# Designing a nanobody against a plant SHSP domain

The starting design is a nanobody (VHH) that sits against the beta strands of its target, an SHSP domain-containing protein from Pentapetalae. All the structures and binding outcomes here come from computation, and none has been measured.

Target sequence: MDVVESERNYVLTVEVPGVSSKDIRVEVSDQKLTVMGMRRAWKVSAFSNESIMSYHKREITQGPYQITWPLPTNVNKDRVSAEFVEGFLQIIVPKL

Starting nanobody: QVQLQESGGGLVQAGGSLRLSCAASGSTSGIIGTGWYRQAPGKLRELVAAIKSGGTTKYADSVKGRFTISRDNAKNTVYLQMNSLKAEDTAVYYCNAATRSGGILEFYWGQGTQVTVSS

This is the structural model for those sequences.
């Protein structure tokens, strides 16, 4: 996760490789922003119906995904928004 | 909960136009933004255009000047007018809605509608 501060916003960029957009939630509390999701296995080939014979390597992490950022006190929590951009989740946290 | 239904996809010649519709139903009062995304085979899903509840719009550089996103609040429907279509615009187009309730942002997706641009 990268966090960039501009004049009017904090902009969070979160890598979400293998996380389905259906599984992503952003929770904003008084003290922190939490991105939650689930990493799922990608199909071996999107263009193949072949069965898997064996795994020669299996190192890609799967399961629950969570990342947290402590919120500054000068943010408008009620105006937080988010968009998906090129495999990233971009979160905009406006300043007061 | 929000349900999204896309329509308006199809086959069109290069240079042609299509208008996509995304009708929202369910708990729509929490929607803070609606957007159109597209995904071509073997590529990542990318943002095409978005419109916030306040009316602010955003476009991918590849579609600026050709596509227009708009909203009809009375119908809970967001439109994507696609003009001057190119073969590179061929993809499944998905509607996405972001909701905010009780400090939680959630994301809802439609089933997708195929747009195919032939040369």

Residues are numbered sequentially along each chain, not by an antibody scheme. The nanobody's CDR3 loop runs alongside a target strand, with G103 and L105 making backbone-to-backbone hydrogen bonds to target V28 and V26, respectively. L105 also rests on target V80 and S81, while F107 nestles among target I24, V26, A82 and F84. E106 forms a salt bridge with target R25, and R100 hydrogen-bonds to the backbone of target D78 and V80.

Outside CDR3, I32 in CDR1 leans on target S81, and K58 in CDR2 forms a salt bridge with target E83. The framework residues Y37 and W109 both lie against target F84, with Y37 hydrogen-bonding to its backbone and W109 to target S21. Each trial mutates the running best, which begins as this design.

Trial 1. L105V+E106R sharply reduces predicted binding. The variant has no reliable placement, so only the old contacts can guide an explanation. Valine has less reach than the leucine lying on target V80 and S81, and arginine puts a positive charge where glutamate paired with the positive target R25. Either could be responsible.

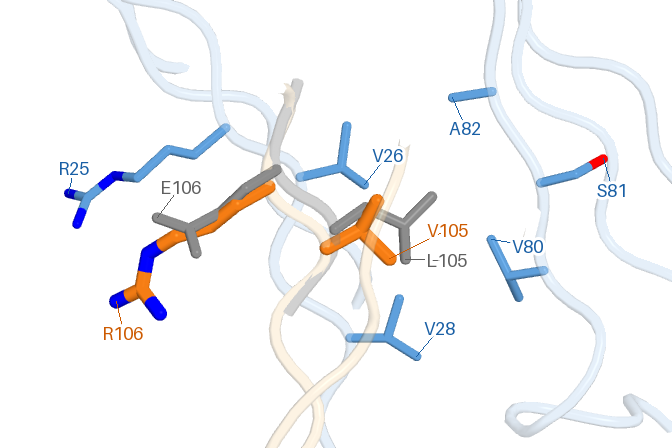
L105V+E106R near target R25, V26, V80 and S81, with old side chains in gray, new ones in orange and target residues in blue. These views use one predicted model apiece and draw its polar contacts as dashes; the discussion ignores those that don't recur across predictions.

Trial 2. With K58D+E106A, predicted binding is greatly reduced, and the nanobody's position becomes uncertain. Alanine cannot keep the salt bridge to target R25, while aspartate replaces a lysine attracted to target E83 with a charge that should repel it. The loss may be electrostatic, though the two contributions cannot be separated.

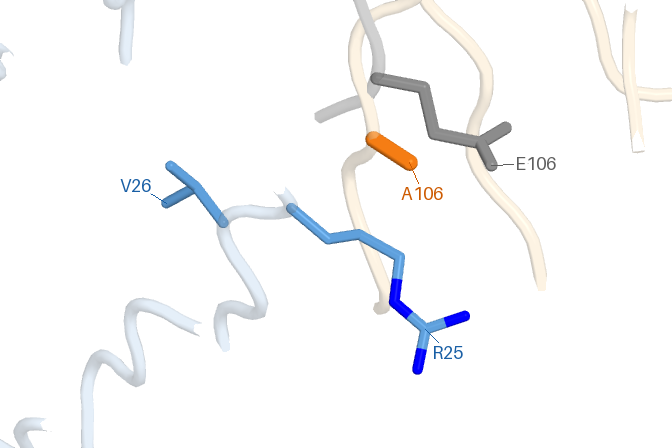
E106A beside target R25 and V26.

Trial 3. Predicted binding falls steeply with L105I+F107L, leaving no dependable pose. Both positions stay hydrophobic, which suggests that shape matters too. Isoleucine branches right beside the backbone that bonds to target V26, and leucine lacks the broad ring that F107 sets against target I24, V26, A82 and F84.

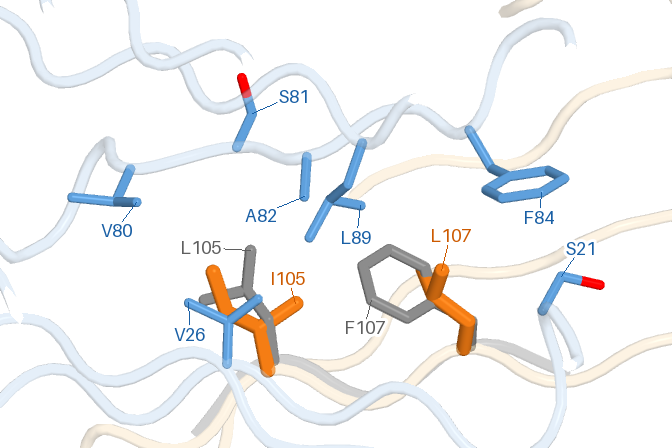
L105I+F107L among target V26, V80, A82 and F84.

Trial 4. L105E+F107L also brings a large reduction in predicted binding. The ring at 107 is removed again, and a carboxylate replaces the leucine next to target V80. Burying a charge without a partner is generally costly, but the modelled complex is too uncertain to show whether that happens here.

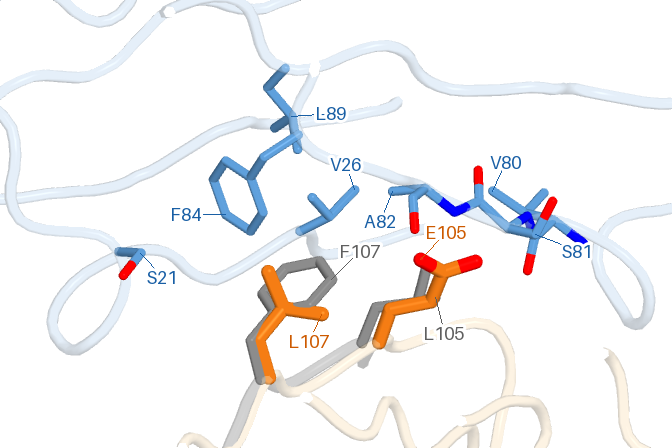
L105E+F107L laid onto the earlier design's pose, near target V26, V80, A82 and F84.

Trial 5. For I32S+I104N, predicted binding is reduced. I32 rested on target S81, while I104 only grazed target V26 and E27. Both become polar, so lost hydrophobic surface is a plausible cause, although there is no trustworthy structure in which to check the new contacts.

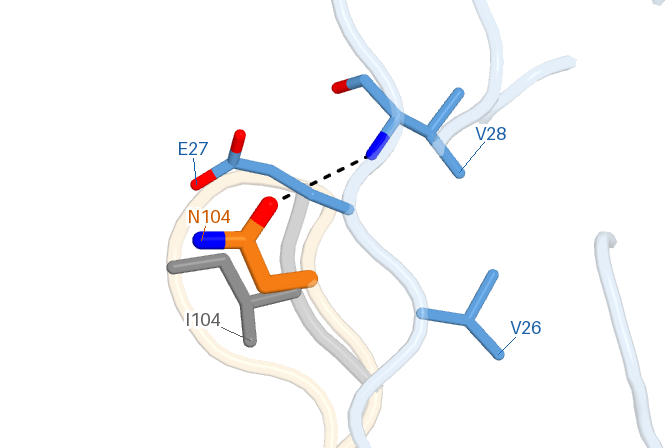
I104N alongside target V26, E27 and V28.

Trial 6. K58W+L105G leaves predicted binding far below the running best, with no settled placement. Tryptophan cannot replace the charge pairing with target E83. Glycine removes the side chain that covered target V80 and S81, and its flexibility may also loosen the backbone pairing with target V26.

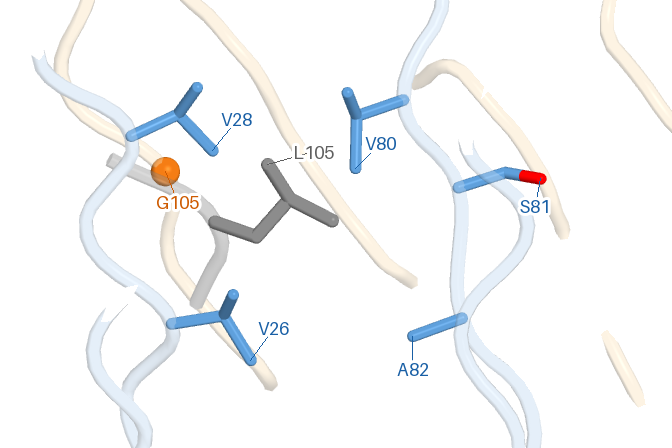
L105G overlaid on the earlier design's pose, with target V26, V80 and S81.

Trial 7. A large drop in predicted binding follows K58T+L105V, and the new contacts cannot be read reliably. Neutral threonine gives up the salt bridge to target E83, and valine shortens the side chain facing target V80 and S81. L105V also appears in trial 1, which casts suspicion on it, but it has a companion each time.

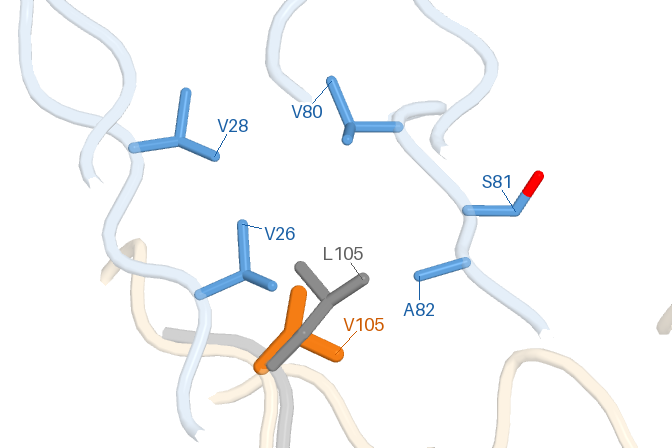
L105V with target V26, V80, S81 and A82.

Trial 8. G103M+I104H strongly reduces predicted binding and yields no convincing pose. G103 bonded to target V28 through its backbone, and glycine can fit spaces and adopt angles that methionine cannot. Histidine meanwhile puts a polar ring where I104 brushed target V26 and E27. Either might disturb the loop's alignment with the strand.

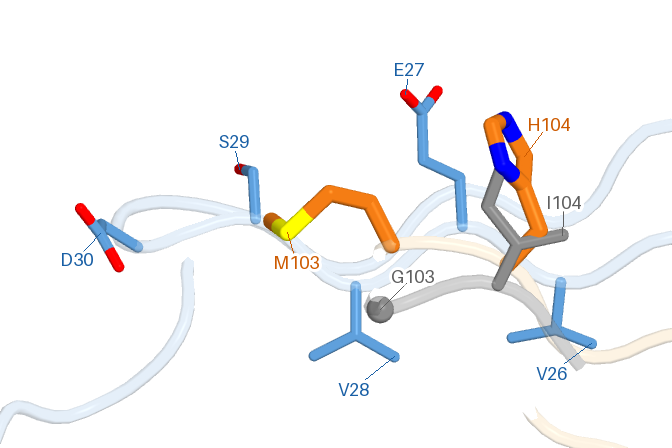
G103M+I104H along the target stretch from V26 to D30.

Trial 9. With L105F+F107Y, predicted binding is again much reduced. Phenylalanine adds bulk where leucine met target V80 and S81, and tyrosine adds a hydroxyl to the ring that sat in the hydrophobic patch around target F84. Crowding or a buried polar group could explain the result, but the placement is too doubtful to say.

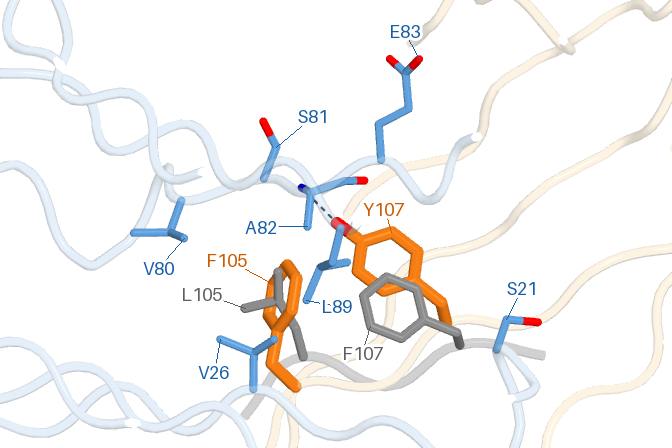
L105F+F107Y near target V26, V80, A82 and L89.

Trial 10. K52L+G103A reduces predicted binding, and no clear pose emerges. K52 had only a glancing contact with target S81, whereas G103 paired with the backbone of target V28. Even a methyl group may be unwelcome at 103, though the loss of the lysine could also contribute.

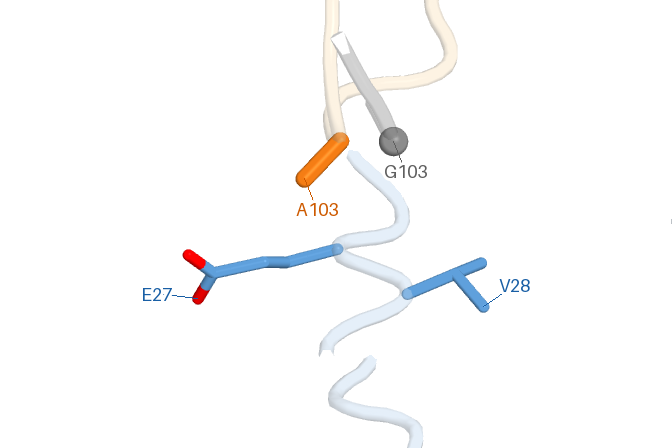
G103A next to target E27 and V28.

Trial 11. G30S+I104L improves predicted binding, and both mutations enter the running best. Where isoleucine skimmed target V26 and E27, leucine settles against target R25 and E27. Branching farther from the backbone may help it lie on the carbon portions of those charged side chains. Position 30 has no stable target contact before or after, though an indirect effect is possible. The salt bridge from E106 to target R25 disappears, so that pairing seems dispensable.

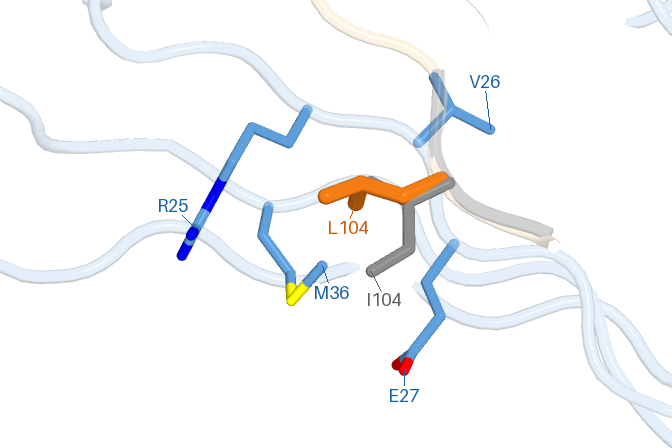
I104L with target R25, V26, E27 and M36.

Trial 12. Against the new running best, R100L+L104I reduces predicted binding. L100 still touches target D78 but cannot make arginine's hydrogen bonds to the backbone of target D78 and V80. Isoleucine at 104 keeps target R25 and loses target E27, and the neighbouring L105 comes away from target V80 and S81. The loop appears less well seated overall.

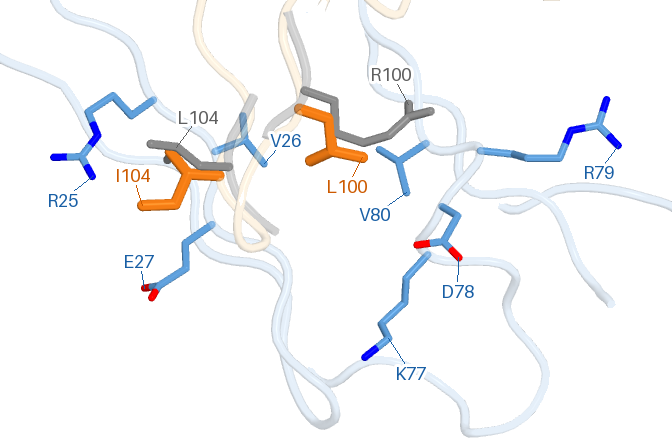
R100L+L104I with target R25, E27, D78 and V80.

Trial 13. Predicted binding is essentially unchanged by G33L+G54D, so the pair is not kept. Neither glycine had a lasting contact with the target. L33 now just reaches target A82 and E83, and D54 brushes target R79 without forming a salt bridge. Such light contacts apparently add little here.

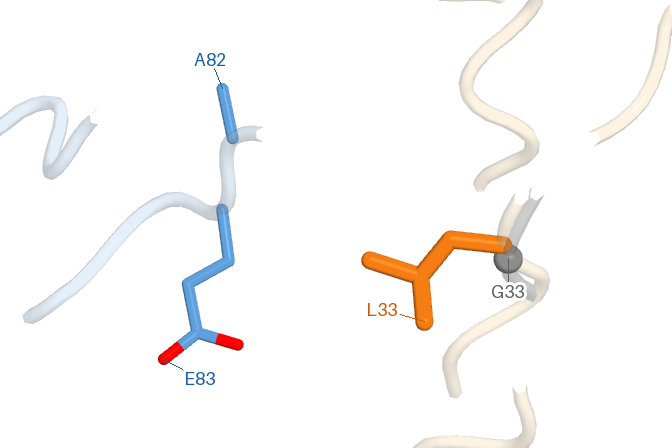
G33L beside target A82 and E83.

Trial 14. K52R+L104Y lowers predicted binding and leaves the pose unresolved. Arginine preserves the charge at a position that only grazed target S81. Tyrosine replaces the leucine lying on target R25 and E27 with a larger, rigid ring that may fit less well, though its effect is not isolated.

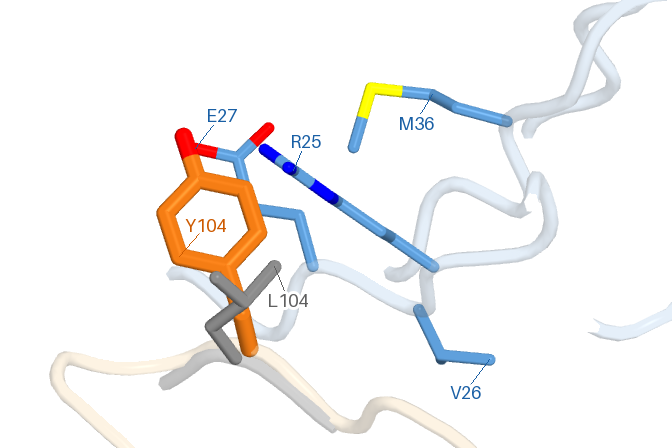
L104Y near target R25, V26, E27 and M36.

Trial 15. Under G103K+F107Y, predicted binding is heavily reduced, with no credible placement. A long, charged side chain replaces the glycine paired with target V28, and a hydroxyl is added to the ring surrounded by target I24, A82, F84 and L89. As in earlier trials, this is consistent with little room at 103, a preference for a nonpolar ring at 107, or both.

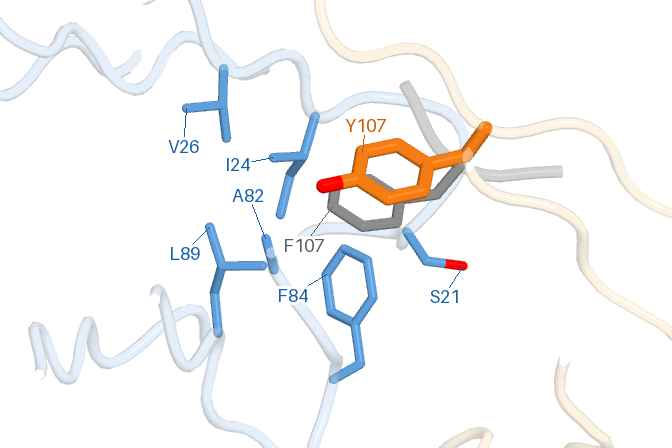
F107Y among target I24, V26, A82, F84 and L89.

Trial 16. With A98N+R100L, predicted binding is improved, and the pair is carried forward. Alanine scarcely reached target A82, but asparagine hydrogen-bonds to its backbone. L100 stays against target D78 while giving up arginine's hydrogen bonds. Elsewhere, L44 gains contact with target E86, and L47 and K58 press against target E83, although L104 loses target E27. R100L was part of a reduction in trial 12, so its company seems to matter: here L104 is retained, and N98 may supply a replacement anchor.

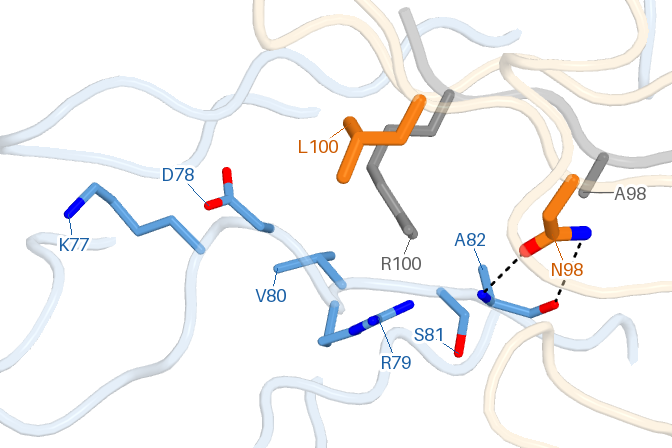
A98N+R100L along the target stretch from K77 to A82.

Trial 17. L100F+L104I cuts predicted binding by a wide margin. Phenylalanine lies against target V28 instead of target D78, while isoleucine trades leucine's firm contact with target R25 for faint ones along target R25, V26 and E27. This reversal at 104 also accompanies the loss in trial 12, supporting a preference for leucine without proving it.

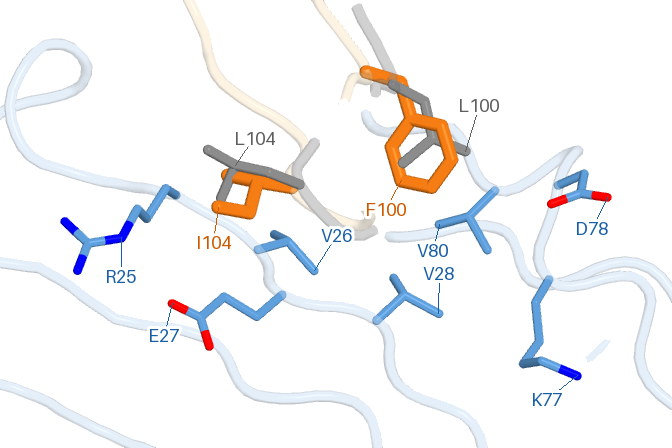
L100F+L104I with target R25, E27, V28 and D78.

Trial 18. G33L+G54D, tried on the current running best, improves predicted binding and is kept. L33 gains light contact with target S81 and A82, while position 54 loses the glycine's faint touch on target R79. These contacts do not explain the gain. The same pair made no real difference in trial 13, so its effect appears to depend on the A98N+R100L background.

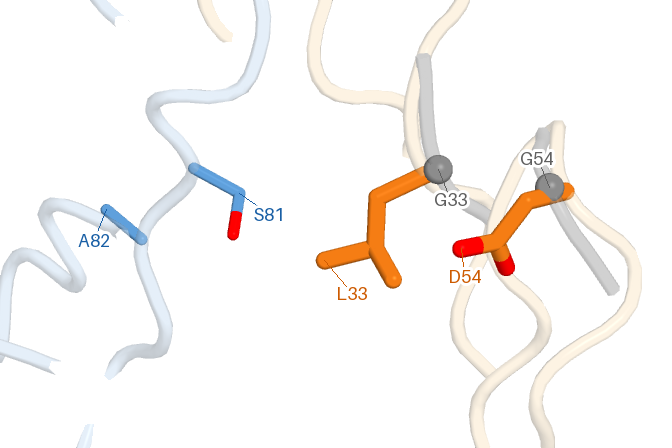
G33L+G54D, with target S81 and A82 drawn.

Trial 19. Predicted binding is greatly reduced by S53L+N98L. L98 rests on target S81 and A82, but its side chain cannot hydrogen-bond to the backbone, and position 53 loses its slight contact with target R79. L44, L47 and L105 also lose their packing against target E86, E83 and S81, respectively. The asparagine's bond may help position the wider interface, though S53L could share the blame.

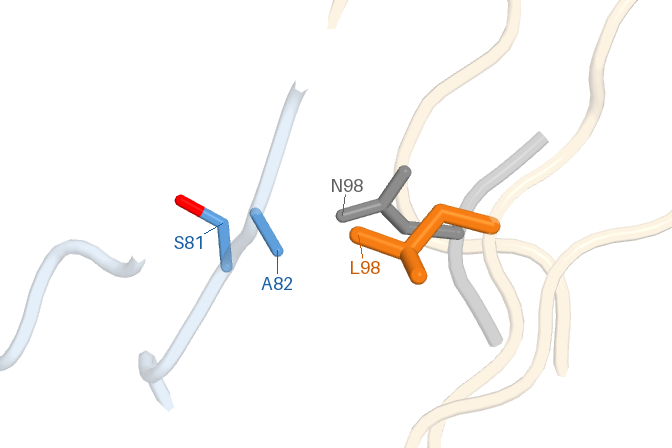
N98L beside target S81 and A82.

The overall best is the design from trial 18, carrying G30S+G33L+G54D+A98N+R100L+I104L. Its predicted binding is greatly improved over the start, and its interface is modelled with moderate confidence.

Final nanobody: QVQLQESGGGLVQAGGSLRLSCAASGSTSSIILTGWYRQAPGKLRELVAAIKSDGTTKYADSVKGRFTISRDNAKNTVYLQMNSLKAEDTAVYYCNANTLSGGLLEFYWGQGTQVTVSS

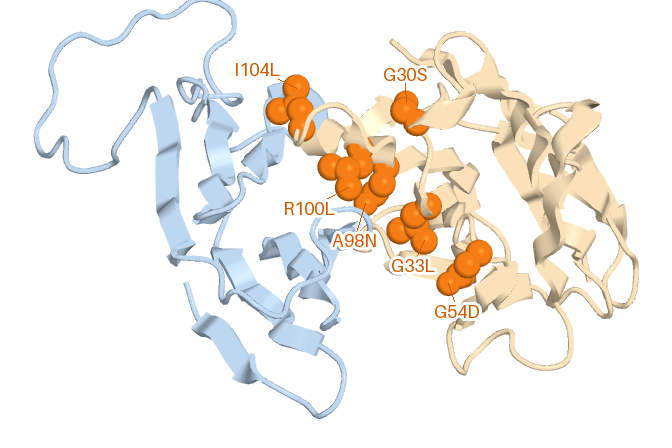
The final complex, with the target in pale blue, the nanobody in pale orange and side chains that differ from the start as orange spheres.

For this target, the predictions favor a CDR3 that pairs its backbone with target V26 and V28 and lays well-fitted hydrophobic side chains alongside. That means glycine at binder position 103, leucine at 104 against target R25 and E27, and leucine at 105 against target V26, V80 and S81. Phenylalanine at 107 suits the patch formed by target I24, V26, A82, F84 and L89.

Around that core, they favor asparagine at 98 to hydrogen-bond with the backbone of target A82, a setting in which leucine at 100 suffices against target D78. Aromatic Y37 and W109 combine hydrogen bonds with packing around target F84 and S21, and positive K58 complements target E83. Aliphatic I32, L44 and L47 rest on target S81, E86 and E83. The binder's L33 and D54 help as a pair once N98 and L100 are present, for no evident structural reason.

The predictions argue against adding a side chain at 103, replacing leucine at 104 or 105, shrinking or hydroxylating the ring at 107, removing the positive charge at 58, and exchanging the hydrogen bond at 98 for hydrophobic bulk. Because the mutations come in pairs, each single-position preference is an inference. Together they suggest that hydrophobicity alone is not enough for this surface, and that a binder should match its shape and hydrogen-bond to its exposed backbone.